An arginine on a strand, followed by a short loop of mostly small residues, marks the site studied here on a NUDIX hydrolase from Aquipuribacter. The sequence shown may be just one domain of that protein, and its partner is a helical minibinder of 69 residues. Every structure and outcome below comes from computation, and no affinity has been measured.

The target sequence is: MTEAPRTSRWRVHGERSLYDSEWVSLHLVDVEHPDGHRYEHHALRQPVPAVGCLVVREQGAAGDPEVLLLHRHRVVTGRDGWEVPAGRLEPGEGVEAAAARETLEETGWLVDDVRHVSGFHPIGGVGDHRFEVCTAVPVERRGAHDPAEADEVRWWSRAGARELVATGQVPEGLSLVALLWWLAGL

The starting binder is: GIDEKILEALKEFAERYIEEKGGDKPLAIEDVSNILENYAMKLDKEVSKELAKAIDEVIAYLREKYLKS

In silico complex, binder last:
Amino acid sequence: MTEAPRTSRWRVHGERSLYDSEWVSLHLVDVEHPDGHRYEHHALRQPVPAVGCLVVREQGAAGDPEVLLLHRHRVVTGRDGWEVPAGRLEPGEGVEAAAARETLEETGWLVDDVRHVSGFHPIGGVGDHRFEVCTAVPVERRGAHDPAEADEVRWWSRAGARELVATGQVPEGLSLVALLWWLAGL
Amino acid sequence: GIDEKILEALKEFAERYIEEKGGDKPLAIEDVSNILENYAMKLDKEVSKELAKAIDEVIAYLREKYLKS
């Protein structure tokens, strides 16, 4: 009998893998609801977090704050959209270091004052993957963006970013949450 | 320093872009800034570095011309 945490009334009786890979695993978790209903629940196991980086310059071209976004295509969804710089942590890498590294690699921008400000589970009902959000301050553009990562890199004012969100041009959850966090003034 | 011919060419391009686009001036300046910054990064390193300095001056000029009352 699997022992549940004090704050949970669910019981876990076991877990079995249906598929394992370096990137994601699909499992069935044998669960028992507090009402006694028992079934196998699908679980996506993704142990390596992804981080997104809100790179904000307080005085943009028109004098208002601007955020750095990149435009790219996502093969799994077939969608194009605007995103924050983002990627997986490397082994032994801290969240803030990963945010800075991904920003430089994808956009050519060196950043400073990187701060981990939020995190969440994108689909906690079925997966344990973590998305982490950092903020950062741009220092300098060290080179052109990586065309393999994006077809465009661009600074957006708050008004522009709000319009992107309102018109569905930020379809990826990590970027959407990060932008909404910023637009809310947090 | 910044080459005067480069600076004037950028100002002329930026003004034409803003005037042809019309509409919201802050957004037009935002557009021009992004266009110029991305274009500069595709050029030779020495030209790109000098152009980056010129772009800062152009953007300050555009704010003064179009956004100050």

In the starting model, the binder's second helix lies across the target's strands. Binder E37 pairs with target R57, binder E30 and D31 pair with target R154, and binder N34 rests against target R154 and W155. From the binder's third helix, I59, R63 and L67 meet the target loop around A61 and A62. Each mutant is made from the best design so far, called the incumbent, and compared with it.

What does M41->L, in the binder's second helix, do to the starting design? It is predicted to weaken binding. The methionine lies against target R141, G143 and A144, whereas the mutant cannot be placed reliably on the target. Leucine is also hydrophobic but is shorter and branched, so it may fit this particular arrangement less easily than flexible methionine. The starting design stays.

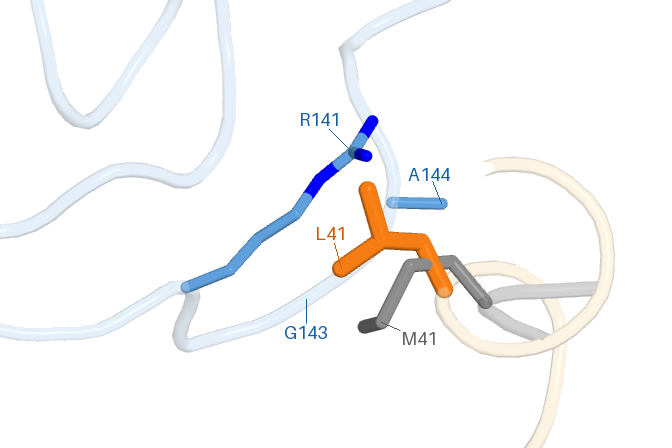
M41->L is overlaid on the earlier pose near target R141, G143 and A144, with the old side chain gray, the new one orange and target residues blue. Dashes in these pictures mark polar contacts in a single prediction; the text counts only contacts that most of the models share.

How does the binder fare with P26->F and M41->I together, both in the second helix? This mutant is predicted to bind worse, and neither substitution is kept. Binder P26 only grazes target A62, while M41 has the contacts just described, and the mutant yields no dependable complex. A bulky ring replaces proline, and isoleucine branches close to the backbone, where it suits a helix less well than methionine. Either could be responsible.

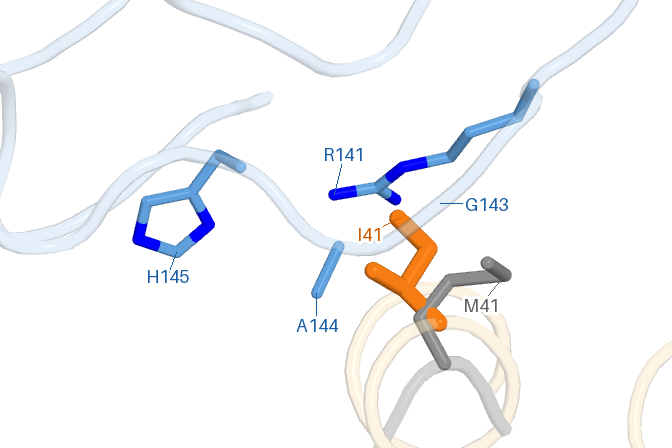
M41->I is overlaid on the earlier pose beside target R141, G143, A144 and H145.

What follows from E30->L in the second helix, combined with L43->Q in the loop after it? The pair outperforms the starting design in silico. Binder E30 has a salt bridge to target R154 and hydrogen bonds to target S157, but it also sits near the like charge of target E66. Leucine trades all of that for nonpolar contact with target W155 and S157, and binder E37 gains a hydrogen bond to target W155.

Relief from repulsion is a plausible reason for the gain. Binder position 43 has no consistent target contact with either residue, but the substitutions arrive together, so neither can claim the credit alone. Both enter the new incumbent.

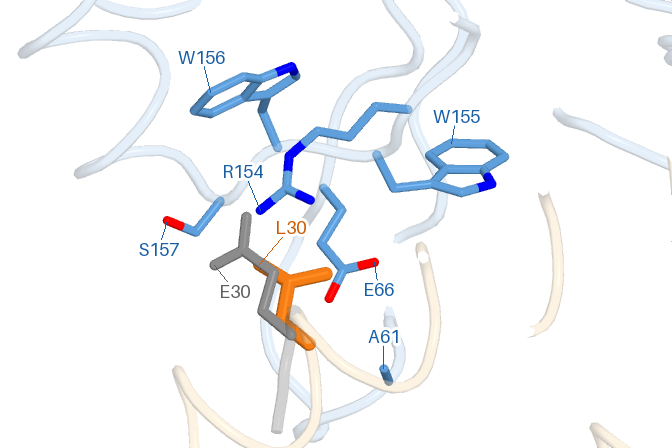
E30->L is shown with target E66, R154, W155 and S157.

Suppose M41->L is paired with R63->F, in the third helix: what then? The mutant is predicted to bind far worse and is set aside. In the incumbent, binder M41 touches target R141, A144, H145 and V153. Binder R63 hydrogen-bonds to the backbone of target G60 and A61 and leans on A61 and A62. A phenylalanine side chain cannot supply those bonds, which may help explain why no credible pose emerges, although the leucine could also contribute.

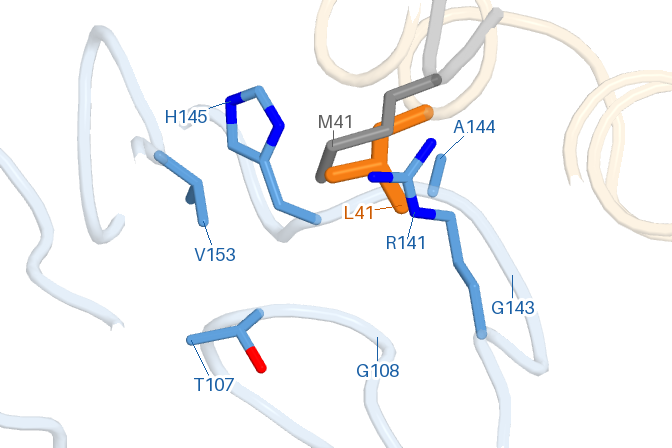
M41->L is shown among target residues including R141, A144, H145 and V153.

What is the effect of K45->D with R63->G, both in the third helix? The combination is predicted to be severely damaging, so the incumbent stands. Binder K45 only skims target R142, and an aspartate might seem a better neighbor for an arginine. Glycine at binder position 63, however, removes the side chain that holds the target loop and tends to loosen a helix. The model finds no settled placement, and the blame cannot be divided between the substitutions.

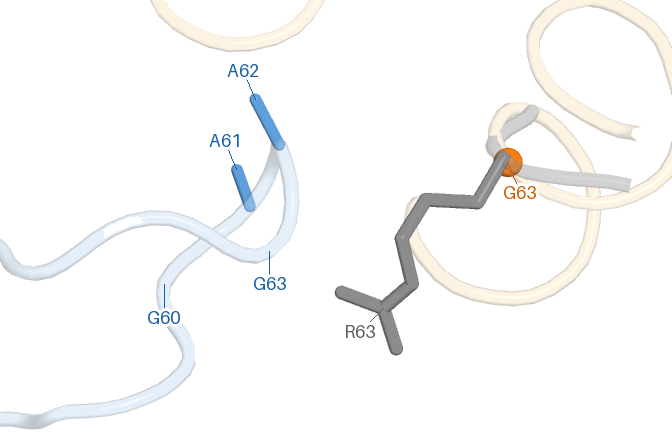
R63->G is shown next to target G60, A61, A62 and G63.

How does the second helix respond to E37->K? This single substitution is predicted to weaken binding sharply. The binder's glutamate forms a salt bridge with target R57 and a hydrogen bond with target W155, and with lysine the complex becomes uncertain. The likely cause is the charge reversal, which puts a positive group where target R57 and nearby R141 would repel it. E37 is retained.

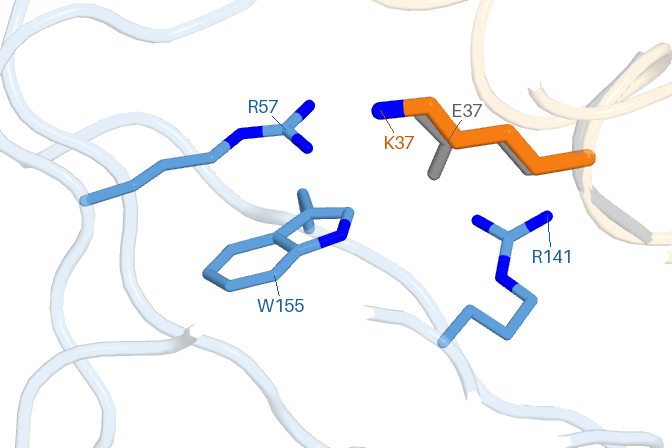
E37->K is overlaid on the earlier pose with target R57, R141 and W155.

What comes of L30->Y, also in the second helix? The mutant underperforms the incumbent in silico by a wide margin. Binder L30 nestles against target W155 and S157, but the tyrosine version has no trustworthy pose. An aromatic ring might be expected to suit a neighboring tryptophan, yet this one is probably too large or rigid for a space that accommodates glutamate and leucine. The leucine stays.

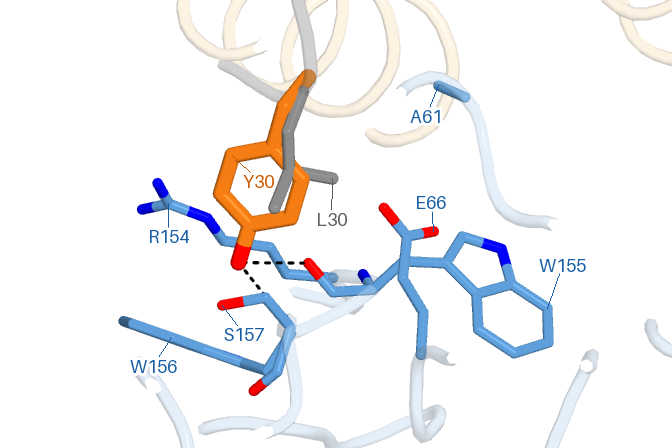
L30->Y is shown with target A61, E66, R154, W155 and S157.

Where does A52->G, within the third helix, leave the design? It is predicted to be advantageous. The binder's alanine has no lasting contact with the target, while the glycine comes just within reach of target R141. Elsewhere, binder M41 gains contact with target G108 and a backbone hydrogen bond with target A144, and binder K49 settles against target E140. The hydrogen bond from binder E37 to target W155 is lost.

Glycine usually costs a helix some stability, but removing the methyl group may let this helix sit closer to the target's strand. G52 joins the incumbent.

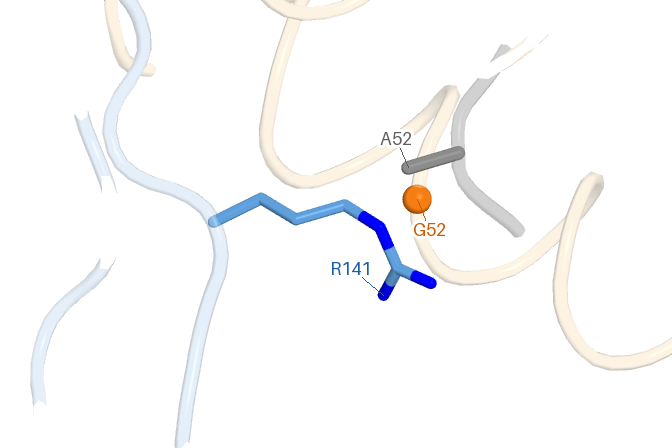
A52->G is shown beside target R141.

What happens with N38->Y in the second helix and I55->V in the third? Together they are predicted to make binding much worse, and both are discarded. In the incumbent, binder N38 lightly touches target E152 and V153, whereas the tyrosine finds no stable partner. Binder position 55 brushes target R141 with either side chain, and binder K49 loses its contact with target E140. Tyrosine may crowd the interface, or valine may support the helices less well, but these modest contact changes do not explain so large a drop.

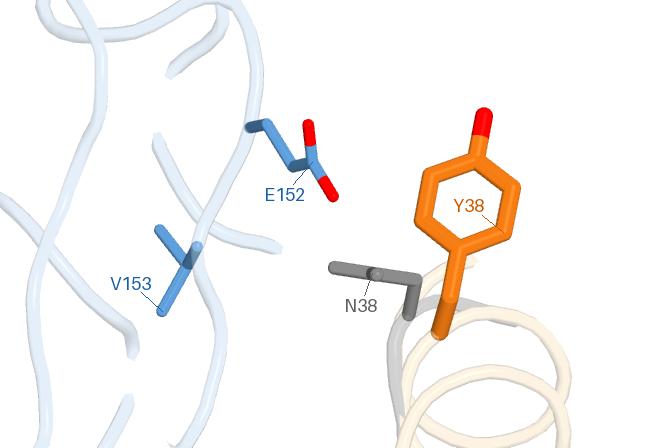
N38->Y is shown near target E152 and V153.

How does M41->L perform alongside R63->K? The pair is predicted to be tolerated, scoring about level with the incumbent. Binder L41 keeps the methionine's contacts with target G108, W109 and R141 and its backbone bond to A144. It gives up target G143, but reaches V153 and adds a backbone bond to H145. Binder K63 still hydrogen-bonds to target G60 and touches A61, though it loses the bond to A61 and the contact with A62.

Lysine seems to preserve enough of arginine's role as a long hydrogen-bond donor. The leucine's earlier cost apparently depends on the surrounding design, which now includes G52. With no gain, the incumbent keeps M41 and R63.

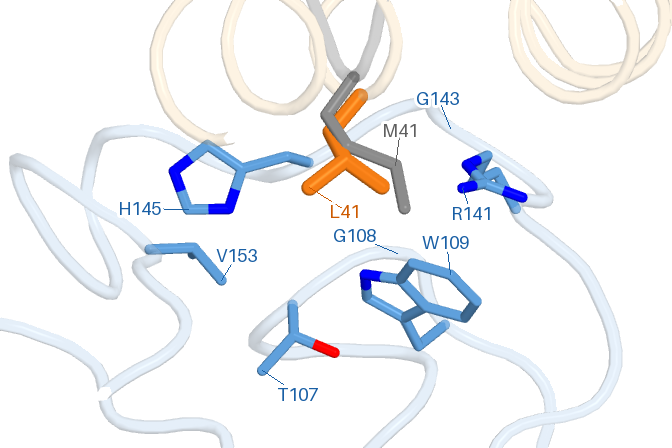
M41->L is shown with target G108, W109, R141, H145 and V153.

What does S48->A bring to the third helix? The mutant is predicted to bind better. The binder's serine hydrogen-bonds to the backbone of target G143, while alanine makes only glancing contact with target R141, R142 and G143. Binder M41, meanwhile, gains a backbone hydrogen bond with target H145. Alanine favors helices, and dropping the hydroxyl may free the target loop to pair more fully with the binder's backbone. A48 is carried forward.

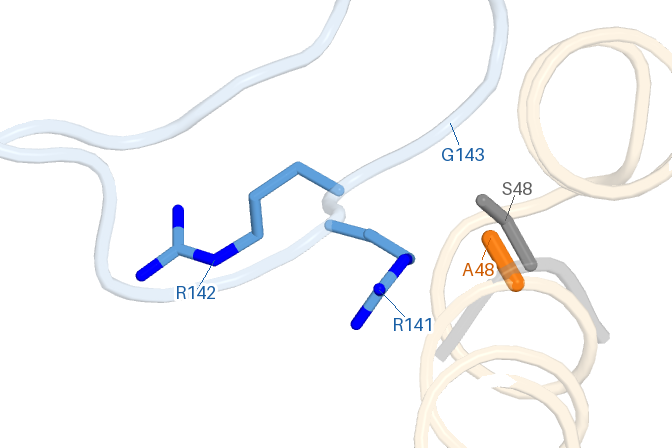
S48->A is shown against target R141, R142 and G143.

What does M41->L do by itself in this incumbent? Predicted binding is essentially unchanged. Both residues lie against target G108, W109 and R141 and form backbone hydrogen bonds with target A144 and H145. Leucine adds contact with target V153, while binder E37 stops resting against target R141. Backbone bonds need no particular side chain, which may be why the swap matters less here than in the starting design. Methionine remains.

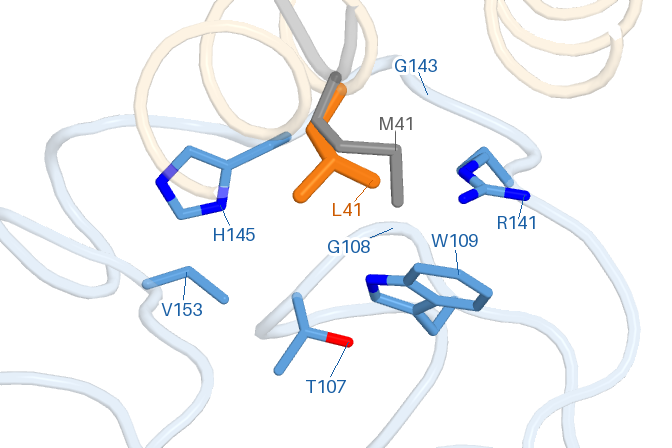
M41->L is shown amid target G108, W109, R141, H145 and V153.

What is the result of S69->Q, at the binder's C-terminus? It is predicted to be tolerated, with no real gain or loss. Neither side chain keeps up any contact with the target, so exchanging one polar residue for another at this exposed end has little to act on. The incumbent is unchanged.

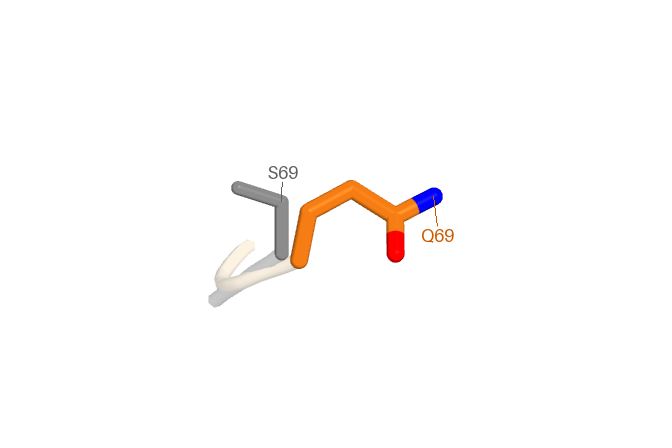
S69->Q is shown with no target residue close enough to draw.

How does the binder do with S33->V in the second helix? It underperforms in silico and is not adopted. Binder S33 sits at the fringe of target R57 and A61, and valine presses more firmly on A61. Binder E37 gains contact with target W109, and binder K49 forms a salt bridge with target E140. However, binder R63 loses its hydrogen bonds to target G60 and A61, and binder M41 loses its backbone bond to target H145. The branched side chain may shift the binder enough to sacrifice bonds worth more than the new contacts.

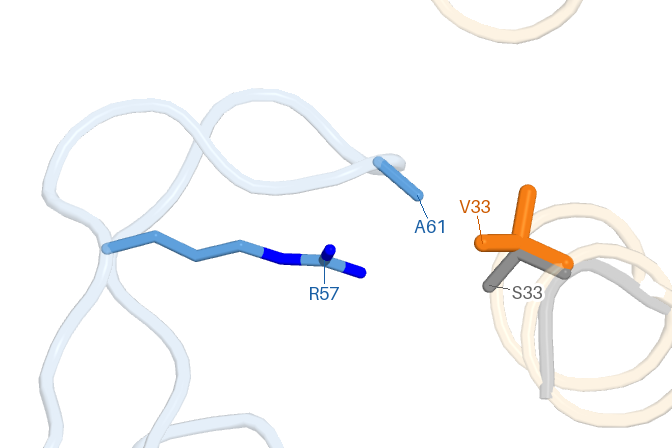
S33->V is shown between target R57 and A61.

What follows from I55->N in the third helix? It is predicted to be highly damaging. The binder's isoleucine has only marginal contact with target R141, and asparagine has none that persists. The losses spread further, taking in the salt bridge from binder E37 to target R57, the contact of binder K49 with target E140, and the hydrogen bond from the backbone of binder G52 to target R141. Isoleucine probably helps hold the binder's helices in position, a job for which a small polar residue is poorly suited. I55 is kept.

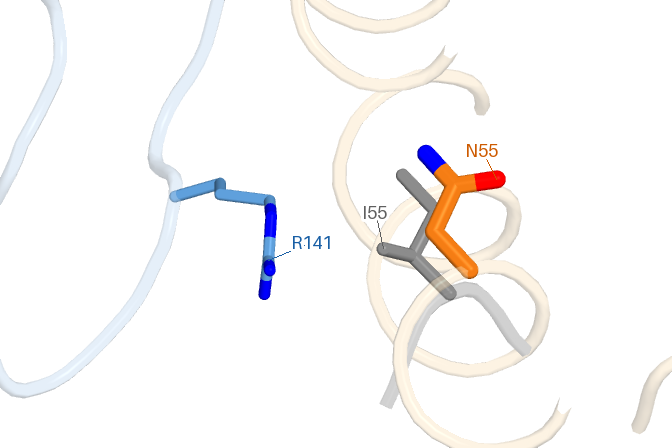
I55->N is shown near target R141.

What difference does P26->A make in the second helix? The mutant is predicted to bind about as well as the incumbent, which stays in place. Proline and alanine each just brush target A62, so the proline ring appears dispensable when its replacement is small. This does not settle whether phenylalanine was harmful in the earlier double mutant.

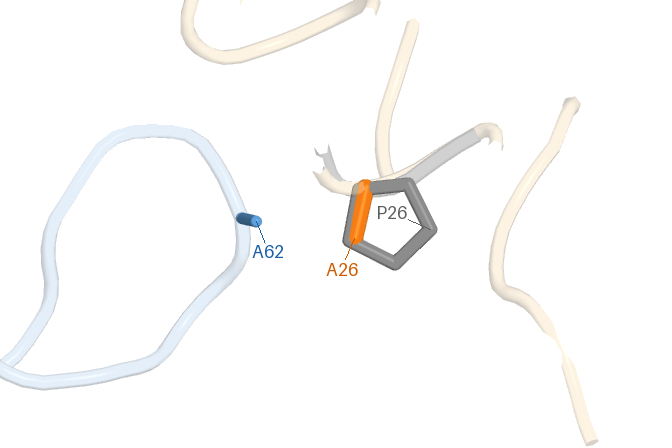
P26->A is shown beside target A62.

The best design overall carries E30->L, L43->Q, S48->A and A52->G. It is predicted to bind far better than the starting binder, and its interface is modelled with confidence.

Its sequence is: GIDEKILEALKEFAERYIEEKGGDKPLAILDVSNILENYAMKQDKEVAKELGKAIDEVIAYLREKYLKS

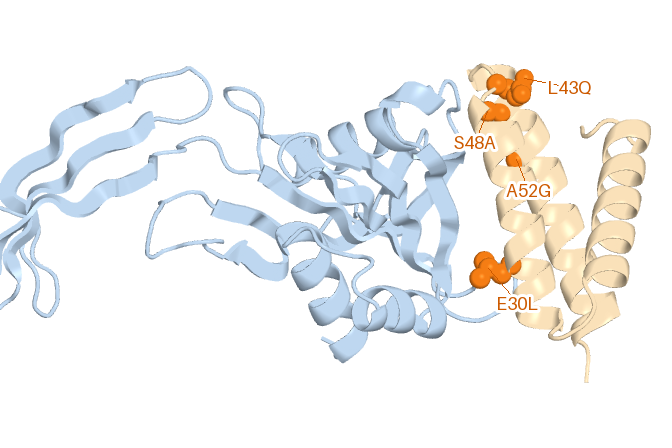
The whole final complex is shown with the target pale blue, the binder pale orange and the side chains that differ from the start as orange spheres.

For this target, the predictions favor acidic binder residues facing the arginines: E37 with target R57 and R141, D56 with target R141, and D31 with target R154. Of these, only E37 is tested, and reversing its charge is very costly. Around target W155, the models favor a medium-sized nonpolar residue at binder position 30, as in leucine but not tyrosine. Binder N34 and N38 add hydrogen bonds to the backbone of target W155 and V153.

Along target R141 to H145, the predictions favor a close approach, with alanine at binder position 48 and glycine at 52. Binder position 41 takes methionine or, with those small residues in place, leucine against target G108, W109 and R141. Its backbone pairs with target A144 and H145, and that of binder Q43 also bonds to A144. At the target loop from G60 to A62, the models favor a long donor at binder position 63, arginine or perhaps lysine, flanked by nonpolar I59 and L67.

The predictions also argue against valine at binder position 33 and against replacing binder I55 with a small polar residue. Tyrosine at binder position 38 and phenylalanine or glycine at 63 are suspect, though each appears only in a double mutant. Binder positions 26 and 69 accept the mild changes tried on their own, with no predicted benefit.